Substitutions in a minibinder against dUTP diphosphatase

The target is dUTP diphosphatase from Actinomycetota.

Target sequence: MHPGDAGFDLRCCEDFSLAAGDRMAVPTGIAVAIPEGHCGLVLPRSGLAARHGISVVNTPGLIDSGYRGEVRILLINHGDEDVAFEAGDRVAQLIVSPIPDIALVAVEQLGDTARGAGGLGSTGRR

Starting binder sequence: QKKSVTISKDATQAEMVAKLKDFLVESDEFKKSGITPSELESFLKVALNIIKLPPIKQKSIDILVGILKDHLADRPEQIRSMIANASKYSNQ

Predicted structure:
């Protein structure tokens, strides 16, 4: 049982400023080798979110096991003030998480309405 | 007083592990972590299988050192878990 077997604070490798309402792809200067059967999830830091409204646009930002490029973090500033960062500042976190091995099974009962806890969101057929 | 570590662009992974270990054993983060030098070496081997650097640039080394210090300071139990699960992160 190893939920979140590896988690890393991600740091920016350059100075930058993020204006209120703006977003930016922030370089980290590193790549990660995610093992087969796992994915990486890029998450906001709670302190930056609470104090400054800084989040990750596409959280959780998915990194598949085949990706070998630089990890870039899509930061967004939902706050009211510009925020400056220095190279080496912690700007996000990365969790390496197992992906369950699931099989899709056709069932007659998917005709049930989505009014329950499952929510809406299926696109119409054809 | 802060220092940095310099790693040759031709360094093998074993040479990187050795250099990082020698540098980190002197850090406050290591000294407060409760991690032994042997555990540090094992952790560095796992971490370098996960975190890959472009052709060696000093700023990428500095970023890596920061990540390693974060674990030493804040996540010693995760270090032990990563060591225990090292085979998961081994590749070819």
């Amino acid at each position: 049982m190893h939920p979140g077997d590896a988690g890393f604070d991600l740091r920016c490798c350059e100075d930058f400023s993020l204006a209120a309402g703006d977003r930016m792809a922030v370089p980290t200067g590193i790549a990660v080798a995610i093992p087969e059967g796992h994915c990486g999830l890029v998450l906001p830091r709670s302190g930056l979110a609470a104090r400054h409204g800084i989040s990750v646009v596409n959280t959780p930002g998915l990194i598949d096991s085949g990706y070998r490029g630089e990890v870039r973090i899509l930061l967004i500033n939902h706050g009211d003030e510009d925020v400056a960062f220095e190279a080496g500042d912690r700007v996000a976190q990365l969790i390496v998480s197992p992906i369950p091995d699931i099989a899709l099974v056709a069932v007659e009962q998917l005709g049930d309405t989505a009014r329950g806890a499952g929510g809406l969101g299926s696109t119409g057929r054809r | 007083q802060k220092k940095s570590v310099t790693i040759s662009k031709d360094a093998t992974q074993a040479e990187m592990v050795a250099k990082l270990k020698d540098f980190l054993v002197e850090s406050d983060e290591f000294k407060k972590s409760g991690i032994t030098p042997s555990e540090l070496e094992s952790f560095l081997k796992v971490a370098l299988n996960i975190i890959k650097l472009p052709p060696i640039k000093q700023k990428s080394i500095d970023i890596l050192v920061g990540i390693l210090k974060d674990h030493l300071a804040d996540r010693p139990e995760q270090i032990r878990s990563m060591i225990a699960n090292a085979s998961k992160y081994s590749n070819q």

Every structure and every effect on binding described here is computed, not measured.

Problem: Gain, loss or no change in predicted binding from S81R?

Solution: No change. Binder Ser81, in helix 5, has no steady contact with the target, and the longer arginine only grazes target Pro3 and Gly4. Binder Tyr89 also loses its packing against target Ala6. The starting design remains the current lead.

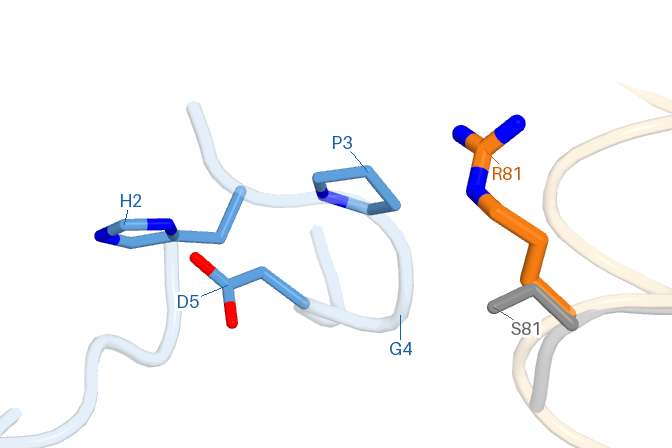
S81R near target Pro3, Gly4 and Asp5, with the old side chain in gray, the new one in orange and target residues in blue. Dashes in these pictures mark polar contacts in a single prediction; the text follows the consensus of the predictions, so the two can differ.

Problem: Is predicted binding better after H71R, or not?

Solution: Not better; unchanged. In binder helix 4, arginine does what histidine does, hydrogen bonding to the backbone of target Gly7 and packing against Phe8. Elsewhere, binder Pro54 and Asp70 gain packing while Lys59 and Arg75 lose salt bridges, and these shifts may offset each other. His71 stays.

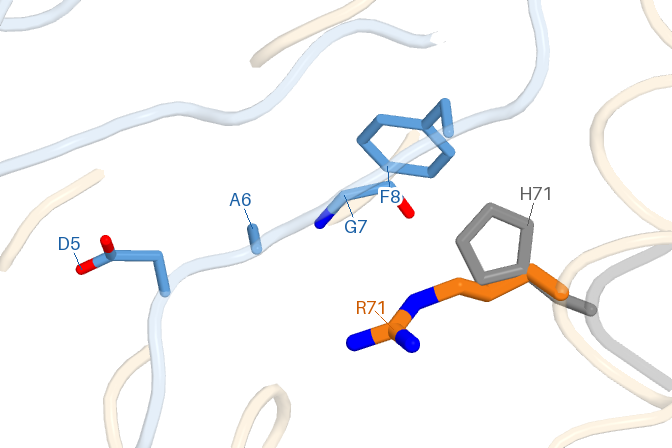
H71R beside target Gly7 and Phe8.

Problem: Rate P54A+I67Q+D70M as positive, negative or null for predicted affinity.

Solution: Negative, most likely. In the current lead, loop residue Pro54 only brushes target Gly29, while in helix 4 Ile67 packs against target Phe8 and Asp70 forms salt bridges with target Arg11 and Arg90. The variant has no reliable modelled placement, so its contacts are unknown. Glutamine is a polar partner for an aromatic ring and methionine cannot form salt bridges, but neither can be singled out. The set is dropped.

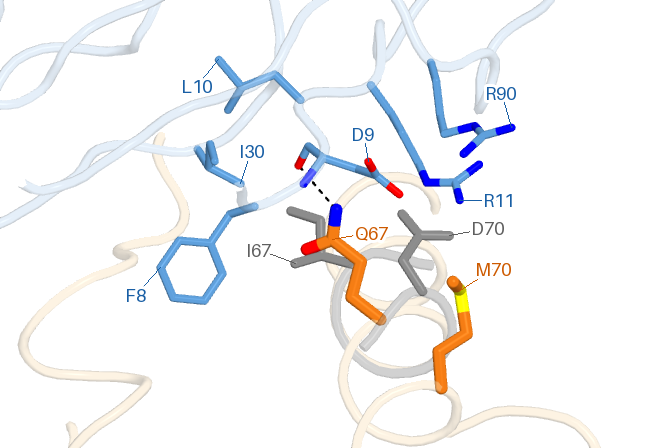
I67Q+D70M near target Phe8, Arg11 and Arg90.

Problem: Would I50W+I67E+K88F be expected to leave the binder binding any differently from the current lead?

Solution: Yes, more weakly. Binder Ile50, in helix 3, packs with Ile67 against target Phe8 and makes a backbone hydrogen bond to target Ala33. Binder Lys88, in helix 5, pairs with target Asp5 and lies against His38. The variant cannot be placed with confidence. Crowding by tryptophan, a charge beside Phe8 or the loss of lysine's charge could each contribute, and none is kept.

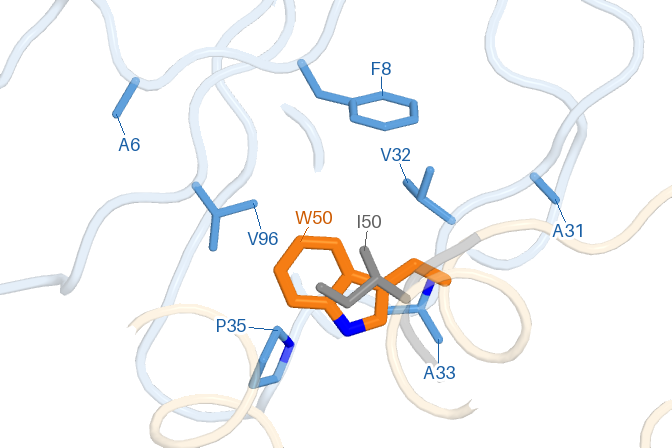
I50W near target Phe8, Val32 and Ala33.

Problem: Is predicted binding gained or reduced with I50V+G66D+I67W?

Solution: Reduced. The substitutions shrink one binder isoleucine that touches target Phe8, enlarge another, and add a charge at helix 4 residue Gly66, which scarcely reaches target Arg11. No dependable bound structure emerges. Shape may matter around Phe8 as much as hydrophobicity does, though the aspartate could also be responsible. The current lead stands.

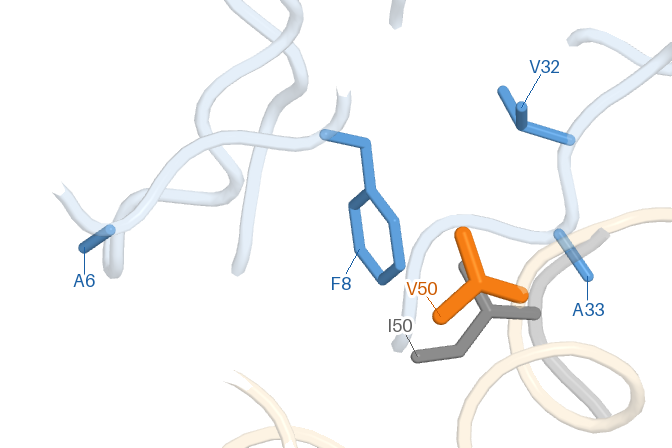
I50V near target Phe8 and Ala33.

Problem: Does K88R hurt the binder's predicted binding?

Solution: No, it is essentially unchanged. Arginine keeps the positive charge and reproduces lysine's salt bridge with target Asp5 and its packing against His38. Lys88 stays.

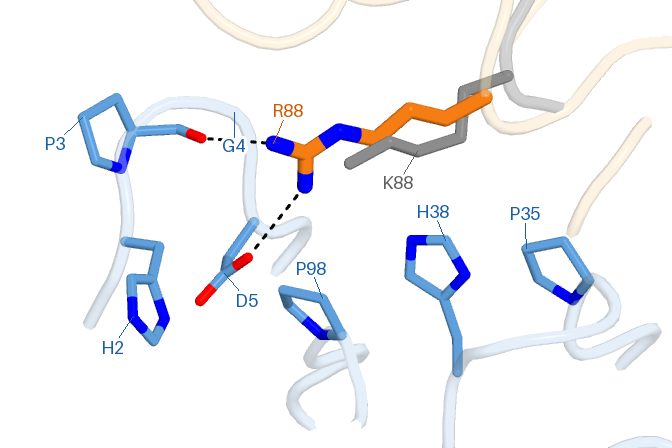
K88R beside target Asp5 and His38.

Problem: Gain, loss or no change in predicted binding from D70V+Q78K+K88Y?

Solution: Loss. Valine and tyrosine remove the charges that binder Asp70 and Lys88 use for salt bridges. Gln78, in binder helix 5, packs against target Gly7 and hydrogen bonds to its backbone, a role lysine may fill poorly. The variant's position on the target is uncertain and the effects cannot be separated. The set is discarded.

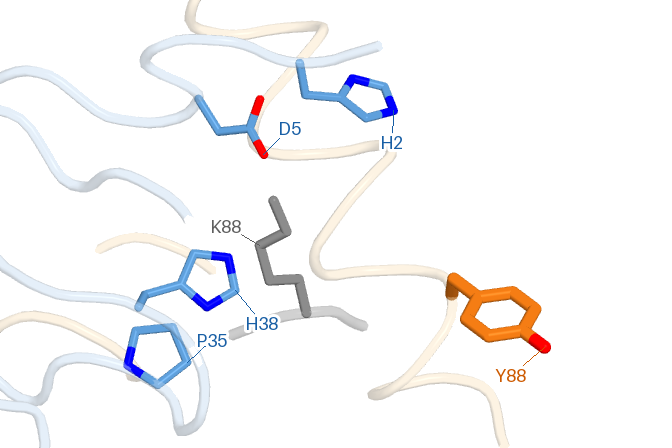
K88Y near target Asp5 and His38, with the variant laid onto the earlier design's pose.

Problem: Is predicted binding better after M16I, or not?

Solution: Not better; unchanged. Position 16, in binder helix 1, makes no lasting target contact with either side chain. A hydrogen bond appears between binder Gln78 and the backbone of target Asp5, without evident benefit. Met16 stays.

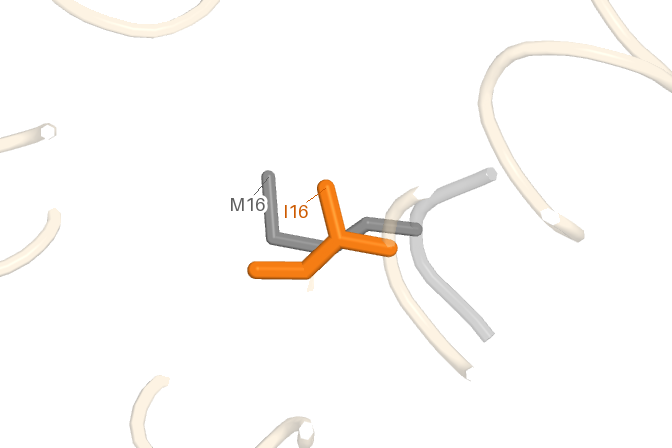
M16I, with no target residue close enough to be drawn.

Problem: Rate H71N as positive, negative or null for predicted affinity.

Solution: Positive, most likely. Asparagine keeps the hydrogen bond to the backbone of target Gly7 but gives up packing against Phe8. Binder Ala47 now packs against that ring, Asp70 packs against target Arg90, and Gln78 bonds to the backbone of target Asp5. The losses include binder Lys59's salt bridge to target Glu14 and Arg75's hydrogen bond to Gly7. A compact polar side chain may let the surrounding helices settle better than histidine or arginine does. This variant becomes the current lead.

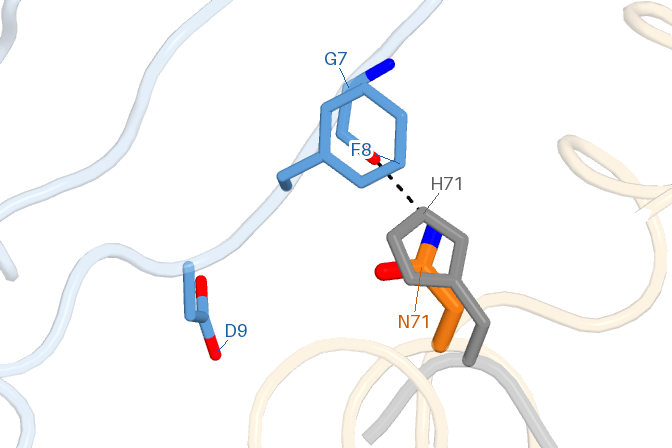
H71N beside target Gly7, Phe8 and Asp9.

Problem: Would N91F be expected to leave the binder binding any differently from the current lead?

Solution: No, essentially no differently. Position 91 lies in the loop at the binder's C-terminus, and neither asparagine nor phenylalanine holds a contact with the target in this trial. Asn91 stays.

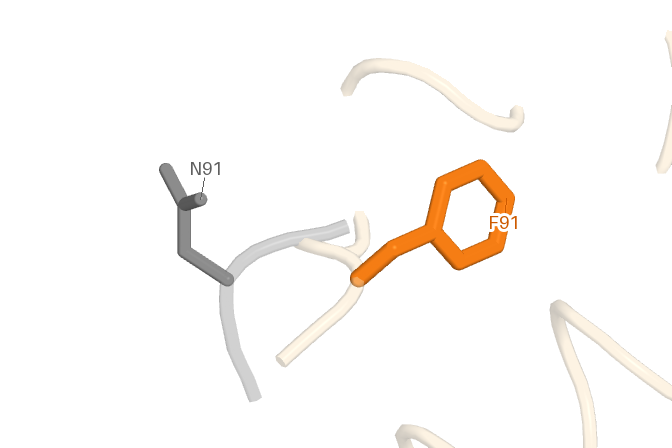
N91F with the old binder laid onto the new pose and no target residue close enough to be drawn.

Problem: Is predicted binding gained or reduced with S81R, now that Asn71 is present?

Solution: Neither; it's unchanged. Binder Ser81 lightly touches target Pro3 and Gly4, and arginine only skims Gly4. Binder Arg75 regains its hydrogen bond to target Gly7, to no clear effect. Ser81 stays.

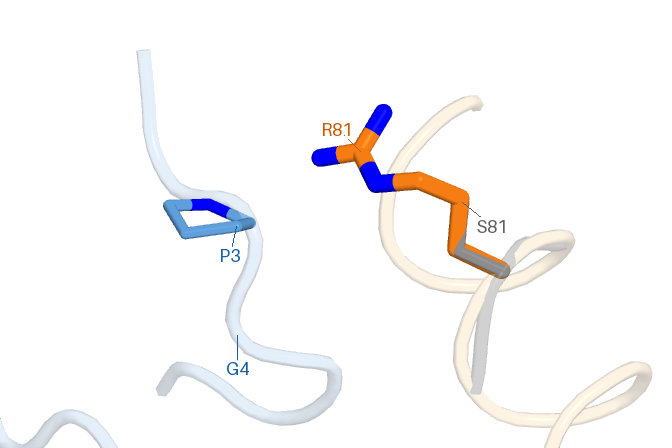
S81R near target Pro3 and Gly4.

Problem: Does K88R hurt predicted binding in the Asn71 design?

Solution: No, it helps. In this lead, Lys88 makes only glancing contact with target Pro35 and His38. Arginine forms a salt bridge with target Asp5 and hydrogen bonds to His38 and the backbones of Pro3 and Gly4. Binder Ser81 also gains a hydrogen bond to Gly4's backbone, and Asn85 packs against Gly4.

Arginine's broad guanidinium group can serve several partners at once, which plausibly anchors the target's N-terminal loop. In the starting design it merely copied contacts that lysine already had, which may explain why it was neutral there. The variant becomes the current lead.

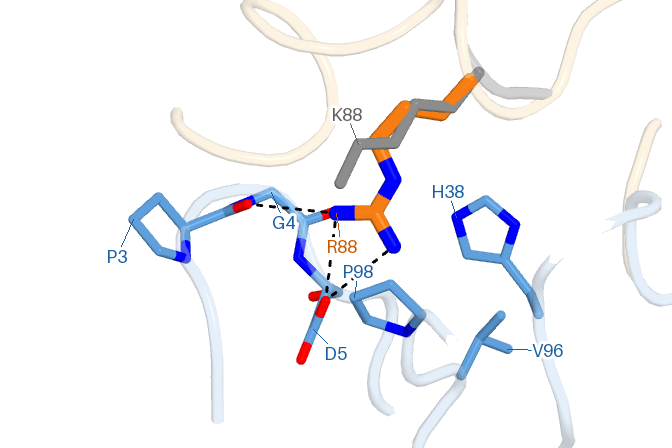
K88R among target Pro3, Gly4, Asp5 and His38.

Problem: Gain, loss or no change in predicted binding from S81R, with both Asn71 and Arg88 present?

Solution: Loss. Binder Ser81 now hydrogen bonds to the backbone of target Gly4, and arginine offers no stable contact in return. Binder Asn85 loses its packing on Gly4 and Tyr89 its packing on target Val96, although Arg75 recovers its bond to Gly7. The substitution was probably harmless earlier because serine had no bond to lose. Ser81 is retained.

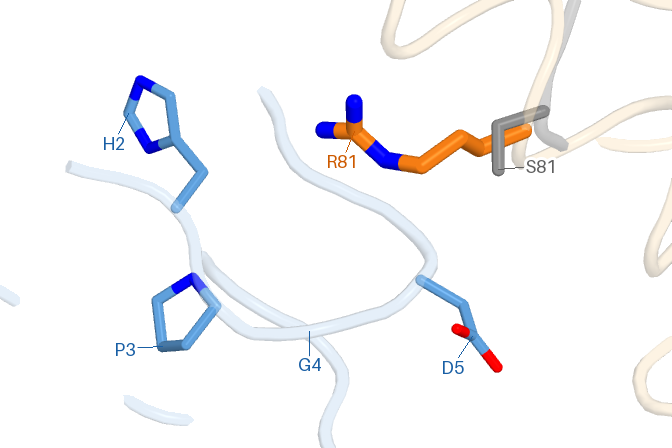
S81R near target Pro3, Gly4 and Asp5.

Problem: Is predicted binding better after I51T, or not?

Solution: Not. It's worse. Binder Ile51, in the loop after helix 3, packs against target Phe8 and Ile30. The smaller, more polar threonine loses both contacts and only brushes target Ala31 and Val32. Binder Phe43 also comes away from Phe8. This isolated substitution suggests that the patch needs a full-sized hydrophobic partner, and Ile51 stays.

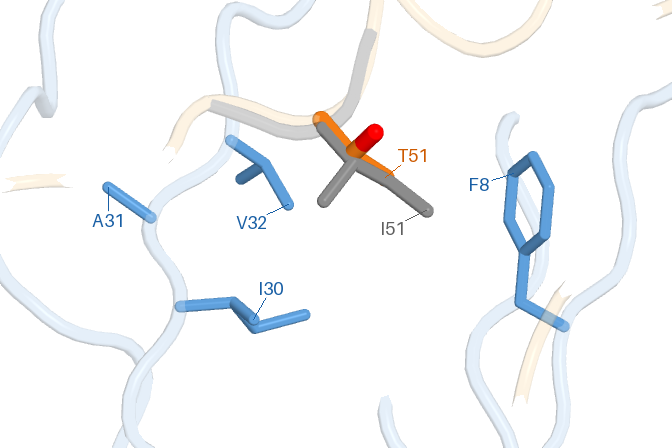
I51T near target Phe8, Ile30, Ala31 and Val32.

Problem: Rate R88E as positive, negative or null for predicted affinity.

Solution: Negative, most likely. Glutamate loses arginine's salt bridge and hydrogen bonds, leaving faint contact with target Pro35 and His38. Binder Ser81's bond to target Gly4 and Tyr89's packing on Pro35 also disappear. A carboxylate cannot donate hydrogen bonds to backbone carbonyls and is likely repelled by target Asp5. Arg88 stays.

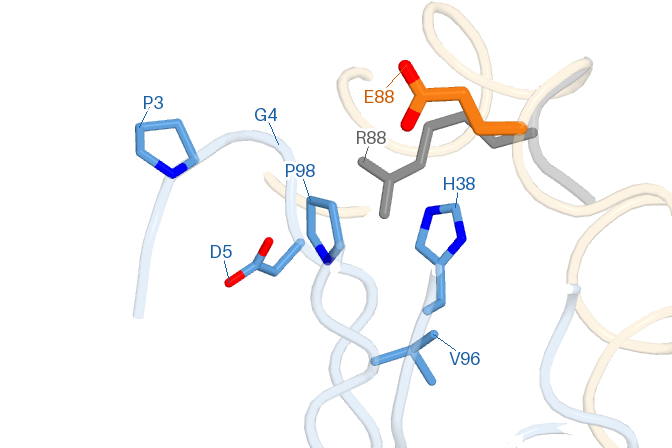
R88E near target Gly4, Asp5 and His38.

Problem: Would K57D+I61T+N91F be expected to leave the binder binding any differently from the current lead?

Solution: Yes, far more strongly. Binder positions 57, in a loop, and 61, in helix 4, have no steady target contact before or after. Phe91, unlike Asn91, packs against target Ala33 and Pro35, nonpolar surfaces that suit an aromatic ring. Binder Ile50 gains packing on target Val96, Arg88 packs against His38, and Arg75 bonds to Gly7, while Ser60 loses a hydrogen bond to Gly29 and Gln92 leaves Pro35.

Phe91 is the only new side chain touching the target, but N91F alone was neutral in an earlier lead. It may depend on Arg88 or on its companion substitutions, which could act indirectly, so the credit belongs to the set. All are carried forward.

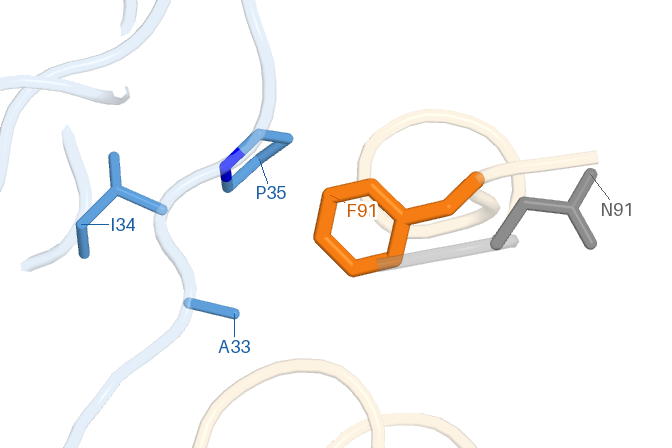
N91F beside target Ala33, Ile34 and Pro35.

The best design overall carries K57D+I61T+H71N+K88R+N91F. It has a confidently modelled interface and is predicted to bind far better than the starting design.

Final binder sequence: QKKSVTISKDATQAEMVAKLKDFLVESDEFKKSGITPSELESFLKVALNIIKLPPIDQKSTDILVGILKDNLADRPEQIRSMIANASRYSFQ

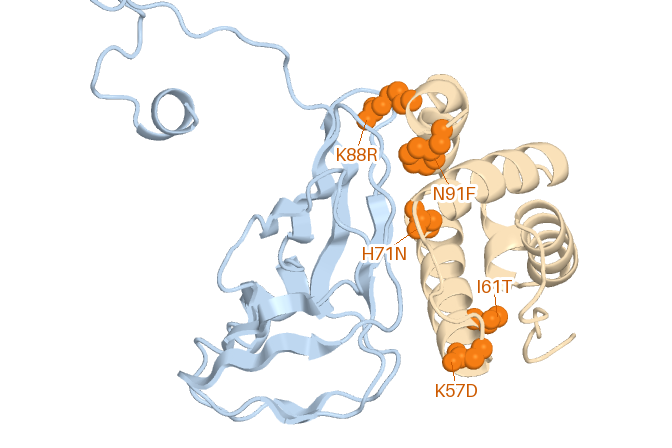
The whole final complex, with the target in pale blue, the binder in pale orange and the side chains that differ from the start as orange spheres.

The predictions favor a hydrophobic cluster around target Phe8, supplied by binder Phe43, Ala47, Ile50, Ile51, Ile67 and Met82. The evidence is most direct for Ile51, since positions 50 and 67 were changed only in combinations. Beside this cluster, binder Ile50 and Lys52 make backbone hydrogen bonds to target Ala33 and Ala31, and the aromatic Tyr89 and Phe91 cover Pro35.

Around that core, the predictions favor well-matched polar groups: a compact asparagine at binder position 71 for the backbone of target Gly7, serine at 81 for Gly4, and arginine at 88 for Asp5, His38 and the nearby backbone. The best design also keeps binder Asp70 and Asp74 facing target Arg90, Asp70 facing Arg11, and binder Arg75 facing target Asp9, though none was tested alone.

The modelled results argue against a small polar residue at binder position 51, a negative charge at 88, arginine at 81 once serine has a bond there, and combined substitutions that disturb the Phe8 cluster or remove salt bridges. They also favor retesting neutral substitutions as the lead changes, because the same side chain can find different contacts in a new setting.